A small helical protein offers a binder an awkward mixture of chemistry. At the site studied here, on an ArsR family transcriptional regulator from Flavobacterium, hydrophobic side chains on helices, a strand and loops lie among charged and polar ones, so covering the first kind means accommodating the second. The structures and outcomes described were all computed, and no binding was measured.

Target sequence: MLTESRVDILKIIHKNSKITIRELSENIGLSLSAIDKNLLFLKDLGILKRMKGANGGYWVIHFKLP

Starting nanobody (VHH): EVQLVESGGGLVQAGGSLGLSCSASGLNFSYNIMGWYRQAPGKQREFVARILLEFLIDYADTVKGRFTISRDNAKNTVYLQMNSLKPEDTAVYYCSSLSLSGASYWGQGTLVTVSS

The two are predicted to dock like this:
């Protein structure tokens, strides 16, 4: 379910903030498109933020909702 | 049907402690953001605390260090431990749930009165 996948994404990112969309797709068993939609939802909600770093980006979980 | 039922409200003296509980039914509890809000007479409802996972907890600045939110997914219950209570904490306390699909629900509230 979308809600379960979104919680699972947060759990996985918490353990590996540099995880890729492909790795999320493999871990959760959803298409790349479905992973992208779930990530967009979490970003729009304000829970998830993509940051840039020296070797590409990483995820930050920011649990301060409006 | 989703139901959120608060309990544990009452009268307590300033400096005291009180524990609130909220029992949830009709929802997939482990996958919902659970929270506490409060509303004092004549004021807008304000955020107190929220929790999704053990590493995803947030508090209003006014309660940090005094209040602790926790959850027991096996009992479908969220808790709010309130310590060092002040008269300004007097309010009706509401349990809330927010699904990561966007649906939100509210309980009917439990009154907490903190006397000086």
């Amino acid at each position: 379910m979308l809600t379960e996948s979104r919680v699972d994404i947060l759990k996985i990112i918490h353990k590996n903030s540099k995880i890729t969309i492909r790795e999320l797709s493999e871990n959760i068993g959803l298409s790349l498109s479905a992973i992208d939609k779930n990530l967009l939802f979490l970003k729009d909600l304000g829970i998830l933020k993509r940051m840039k770093g020296a070797n590409g980006g990483y995820w930050v979980i920011h649990f301060k909702l409006p | 049907e989703v139901q959120l039922v608060e309990s544990g409200g009452g009268l307590v003296q300033a400096g005291g402690s009180l524990g609130l509980s909220c029992s949830a039914s009709g929802l997939n509890f482990s996958y919902n953001i659970m929270g506490w809000y409060r509303q004092a007479p004549g004021k807008q409802r304000e955020f107190v605390a929220r929790i999704l996972l053990e590493f995803l907890i947030d508090y209003a600045d006014t309660v940090k260090g005094r209040f602790t939110i926790s959850r027991d997914n096996a009992k479908n219950t969220v808790y709010l431990q309130m310590n060092s209570l002040k008269p300004e904490d007097t309010a009706v306390y509401y349990c809330s749930s927010l699904s990561l699909s966007g649906a939100s629900y509210w309980g009917q509230g439990t009154l907490v009165t903190v006397s000086s």

Residues are numbered sequentially along each chain, not by an antibody scheme. Initially, the nanobody's CDR1 and CDR3 met the target's N-terminal helix, while CDR2 spanned that helix and the C-terminal segment around Phe63. Every variant was made by mutating the best nanobody so far, called the reference, and was compared with it.

L52R/D58N scored far below the starting design and could not be placed reliably. In CDR2, Leu52 had rested on target Phe63, and Asp58 had formed a salt bridge with target Lys64. Putting a charge into a hydrophobic contact or removing the ion pair could each account for the loss.

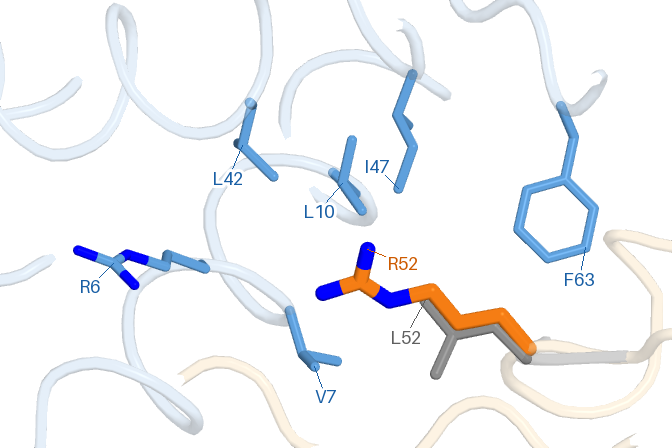
L52R overlaid on the reference pose near target Val7, Leu10 and Phe63, with the old side chain gray, the new one orange and target residues blue. The close-ups each come from a single predicted structure, whose polar contacts are dashed; the description keeps to bonds found in a majority of the models.

F55V was predicted to be very harmful, leaving the binding mode uncertain. Phe55 of CDR2 had lain against target His14, and a short, branched valine probably could not replace the ring's reach and flat surface.

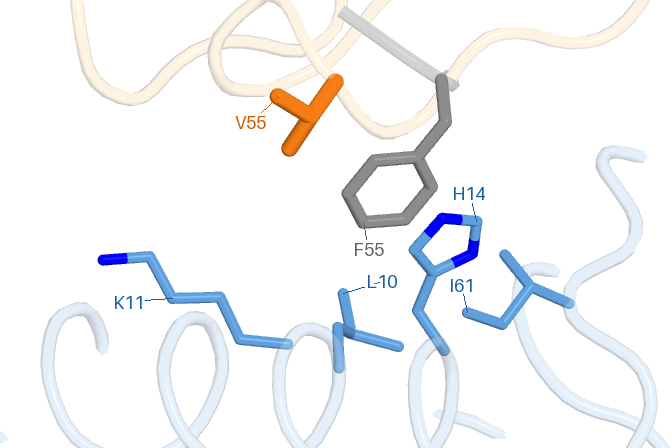
F55V beside target Leu10, Lys11, His14 and Ile61.

Y31F/F55Y/A103G scored above the starting design and became the reference. Phe31 in CDR1 kept the contacts with target Thr3, Glu4 and Val7, Tyr55 stayed on target His14, and position 103 in CDR3 made no lasting contact before or after. Binder Leu100 newly reached target Thr3, but no single mutation could be credited.

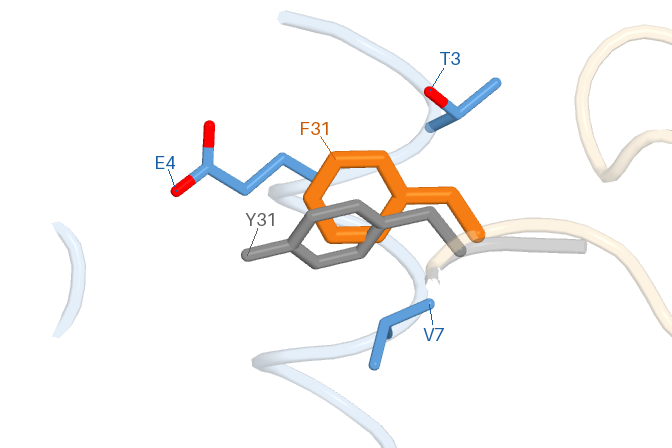
Y31F beside target Thr3, Glu4 and Val7.

R50W/Y55N was predicted to be harmful. Arg50 of CDR2 had covered target Phe63 and Leu65; tryptophan retained only Phe63, and Asn55 merely grazed target His14. The nanobody shifted, gaining contacts elsewhere, but its Leu52 left target Phe63 and its Leu56 left target Ile61.

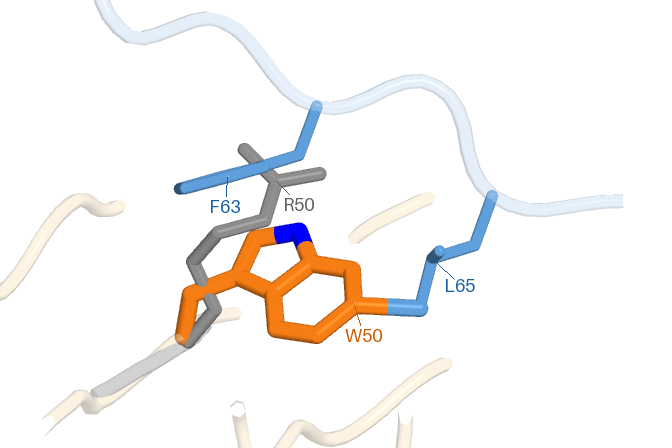
R50W near target Phe63 and Leu65, with the old binder overlaid on the new pose.

With I51F/D58I/L98M, the design fell far below the reference and had no dependable pose. Binder Ile51 had only brushed target Phe63, as Leu98 had target Leu45 and Leu65. Isoleucine at 58 could not pair with target Lys64, a plausible cost, although the other mutations may have contributed.

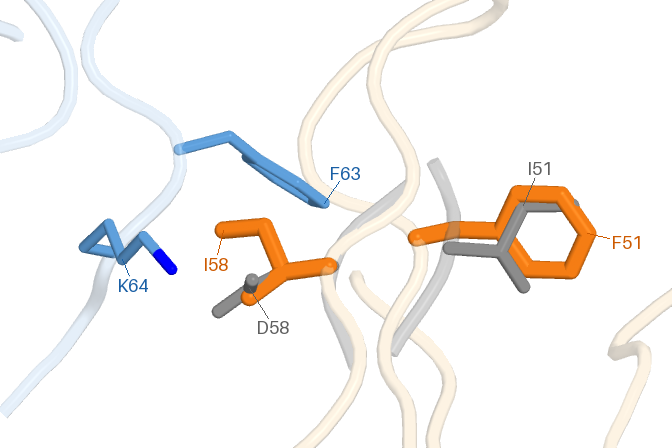
D58I and I51F overlaid on the reference pose near target Phe63 and Lys64.

F31Y/N32S/Y55F scored below the reference. Tyr31 kept the same partners, position 32 in CDR1 remained free of steady contacts, and Phe55 touched target Lys11 as well as His14. Binder Leu100 lost target Thr3, reversing the earlier gain.

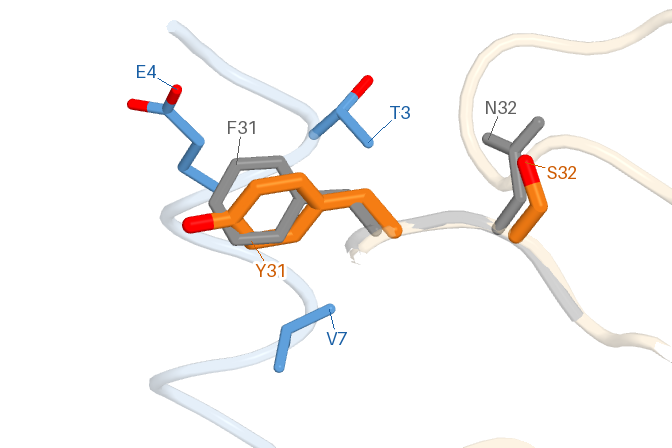
F31Y and N32S near target Thr3, Glu4 and Val7.

R50Y/L56Y/L100Y was predicted to be strongly harmful, and no clear complex emerged. Besides replacing Arg50, it put tyrosines where Leu56 had met target Ile61 and Phe63, and where Leu100 had met target Thr3, Arg6 and Phe41. The rigid rings may have been too bulky for these spaces.

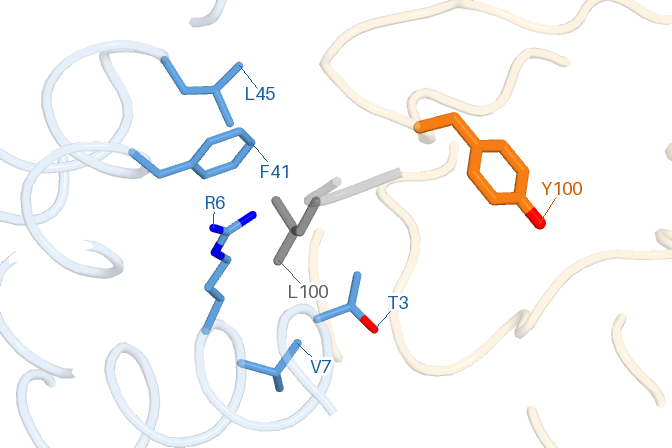
L100Y overlaid on the reference pose near target Thr3, Arg6 and Phe41.

R50T/Y55N/L56D also scored far below the reference, with its placement unresolved. The original residues had covered target His14, Ile61, Phe63 and Leu65. Smaller polar side chains would cover less of this surface, and Asp56 would bring a charge against hydrophobic groups.

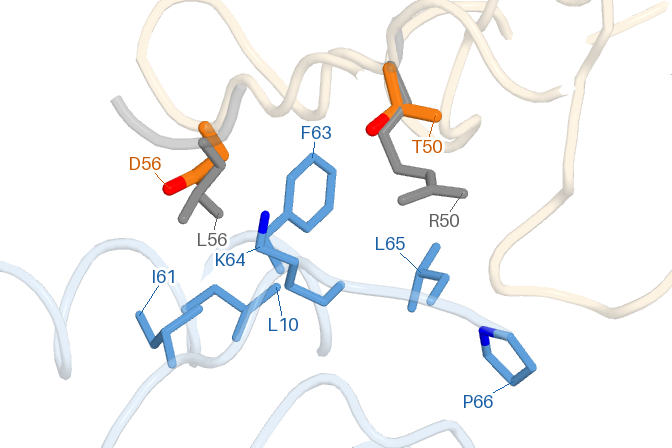
L56D and R50T overlaid on the reference pose near target Ile61, Phe63 and Leu65.

For F31K/I33T/L53Q, the predicted effect was very harmful, and the model settled on no orientation. Binder Phe31 had lain on the N-terminal helix, Ile33 on target Phe63 and Leu65, and Leu53 along target Lys11. Making them all polar presumably sacrificed hydrophobic packing.

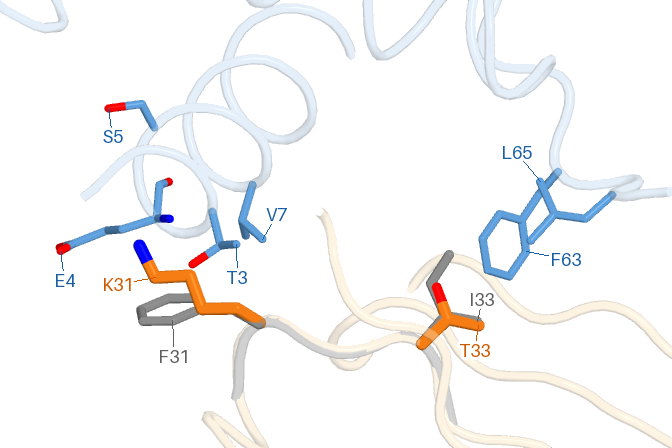
I33T and F31K overlaid on the reference pose near target Glu4, Val7, Phe63 and Leu65.

N28A/N32T was predicted to be helpful and was carried forward. Neither CDR1 asparagine had contacted the target steadily; afterwards Ala28 just grazed target Met1 and Thr32 still had no regular partner. The contacts did not explain the gain.

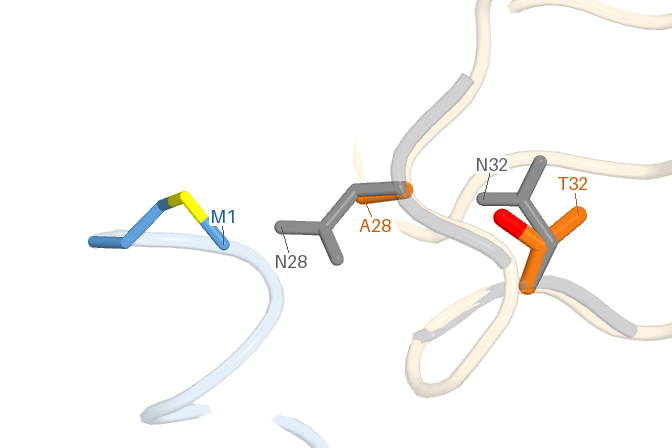
N28A and N32T near target Met1.

I57M scored far below the new reference. Both side chains at this CDR2 position made only marginal contact with target Phe63, so the interface offered no explanation. The branched isoleucine may have supported the loop's shape.

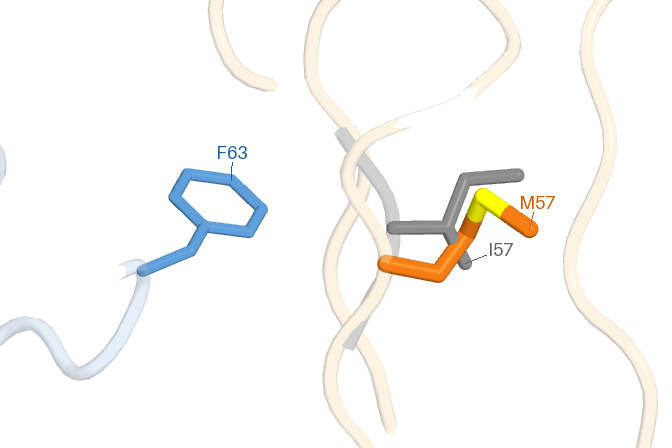
I57M near target Phe63.

R50K, though chemically conservative, was predicted to be very harmful. Lysine kept both the positive charge and the contacts with target Phe63 and Leu65. This suggested that arginine's flat guanidinium group, with its several hydrogen-bond donors, supplied something that charge alone did not.

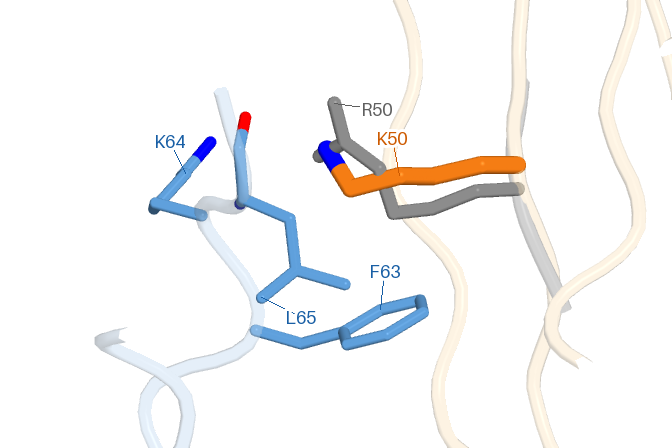
R50K beside target Phe63, Lys64 and Leu65.

On its own, Y55F scored far below the reference. The ring stayed on target His14, but binder Leu100 lost target Thr3 and Arg6, including its backbone hydrogen bond to Arg6. New contacts with target Leu2 and Leu45 did not compensate. The hydroxyl may have helped seat the nanobody, although no hydrogen bond from it was identified.

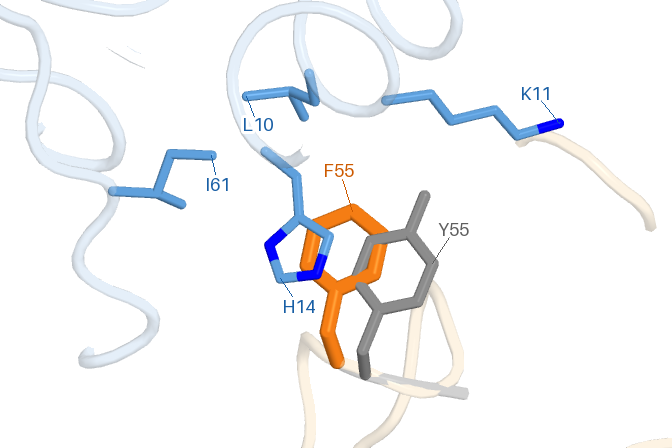
Y55F beside target Leu10, Lys11, His14 and Ile61.

I33V/Y55V/G102F was predicted to do great harm and yielded no trustworthy pose. It shortened the side chain on target Phe63 and Leu65, removed the ring from target His14, and added bulk where CDR3 skimmed target Phe41. Valine at 55 had already been damaging alone and may have sufficed here.

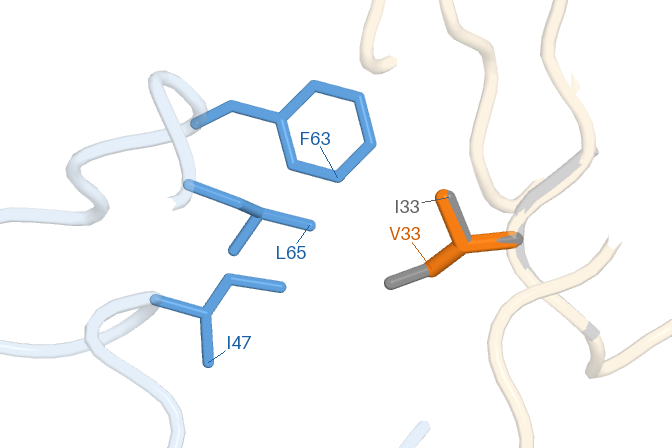
I33V overlaid on the reference pose near target Ile47, Phe63 and Leu65.

F31Y/Y55F/G103Q scored below the reference. Tyr31 kept target Glu4 and Val7 but lost Thr3, Phe55 remained on target His14, and Gln103 found no steady partner. The drop was smaller than for Y55F alone, for reasons the contacts left unclear.

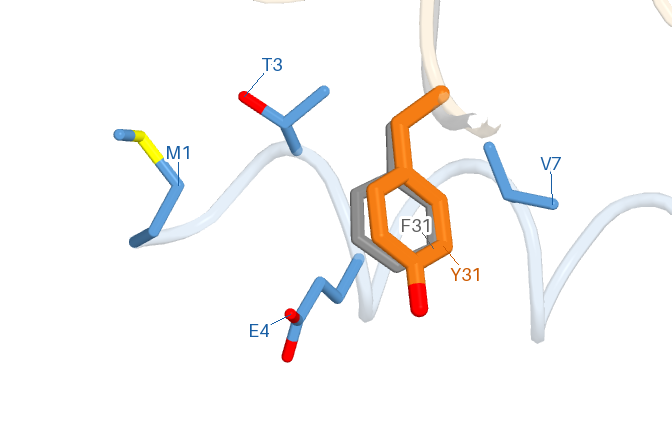
F31Y beside target Thr3, Glu4 and Val7.

The pair F31L/L98M was predicted to be strongly harmful. Leu31 touched the same residues as the ring had, and Met98 made fuller contact with target Leu65, while binder Leu100 lost target Thr3. Either mutation might have disturbed the fit along the helix.

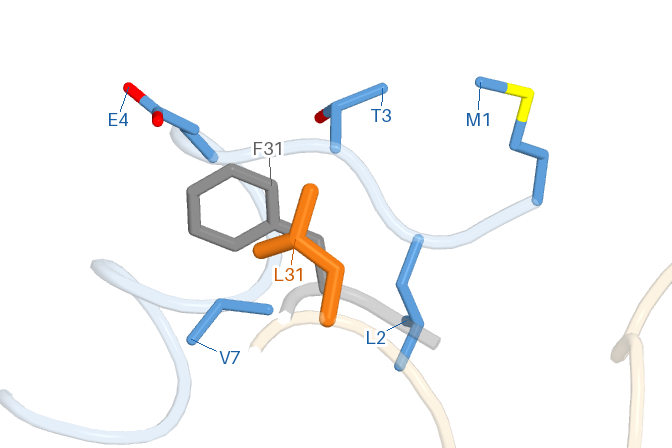
F31L beside target Thr3, Glu4 and Val7.

F31D/R50L/L100F fell far below the reference, without a credible docking position. Asp31 would place a negative charge near target Glu4, Leu50 lacked the guanidinium group, and Phe100 added bulk near target Thr3 and Arg6. Their effects could not be separated.

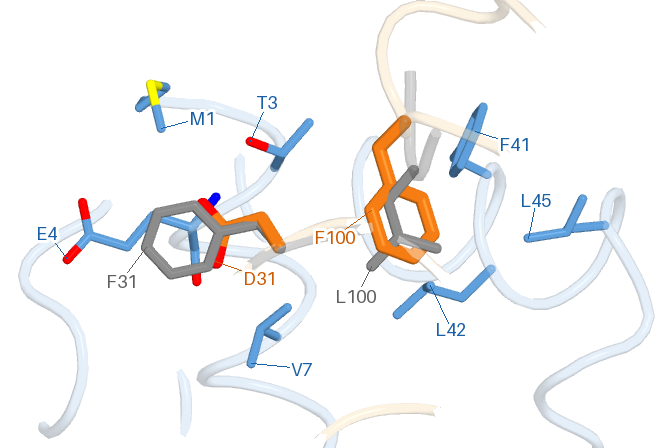
L100F and F31D overlaid on the reference pose near target Thr3, Glu4 and Phe41.

Y55W was predicted to be helpful and became the reference. Where tyrosine had met only target His14, the indole also reached Leu10, Lys11 and Ile61, bridging helix and strand. Binder Arg50 gained a hydrogen bond to the backbone of target Phe63. The larger ring probably filled this recess more completely while retaining a polar group.

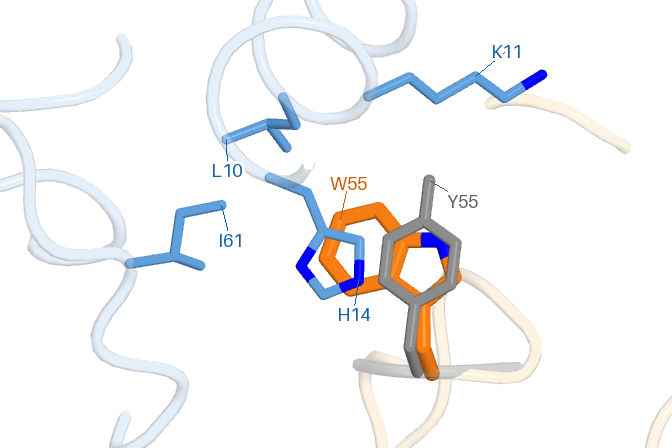
Y55W beside target Leu10, Lys11, His14 and Ile61.

F31H/I51F/L100Y scored far below that reference and could not be positioned with confidence. It put a more polar ring against target Thr3, Glu4 and Val7, enlarged a residue that had scarcely met target Phe63, and replaced the leucine beside target Arg6 and Phe41. Crowding or poorer hydrophobic packing could have been responsible.

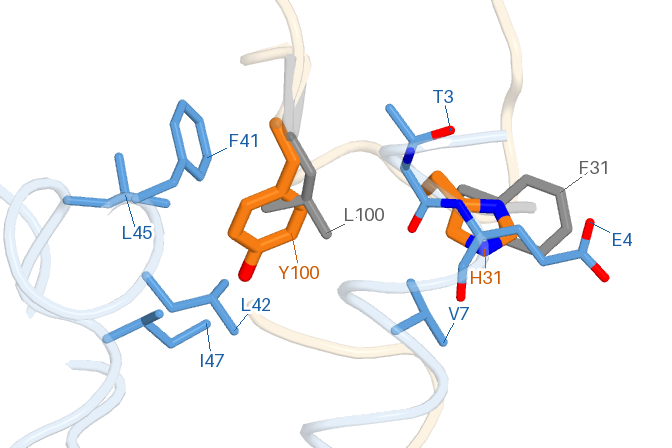
L100Y and F31H overlaid on the reference pose near target Thr3, Val7 and Phe41.

The best design overall carried N28A/Y31F/N32T/F55W/A103G. It scored far above the starting nanobody, and its interface was predicted with confidence.

Final sequence: EVQLVESGGGLVQAGGSLGLSCSASGLAFSFTIMGWYRQAPGKQREFVARILLEWLIDYADTVKGRFTISRDNAKNTVYLQMNSLKPEDTAVYYCSSLSLSGGSYWGQGTLVTVSS

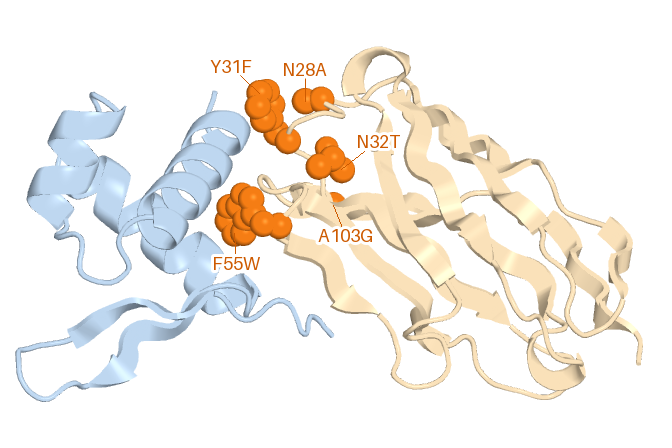
The final complex, with the target pale blue, the binder pale orange and side chains differing from the start as orange spheres.

For this target, the predictions favored a large aromatic residue at binder position 55, best of all tryptophan, against target Leu10, Lys11, His14 and Ile61. They also favored arginine at 50, lying on target Phe63 and Leu65 and hydrogen-bonding to the Phe63 backbone, and isoleucine over methionine at 57. These preferences rested on single mutations.

The remaining evidence came from combined mutations and was less certain. It favored aliphatic binder residues around the hydrophobic patch: Ile33, Leu52 and Leu56 on target Phe63, with Leu53 along target Val7 and Lys11. It also supported Asp58 opposite target Lys64, an aromatic ring at 31 on the N-terminal helix, and Leu100 beside target Thr3 and Phe41, with its backbone bonded to target Arg6. The predictions disfavored small side chains at 55, even lysine in place of Arg50, polar or charged replacements for the hydrophobic contacts, loss of the salt bridge, and aromatic bulk at 51 or 100.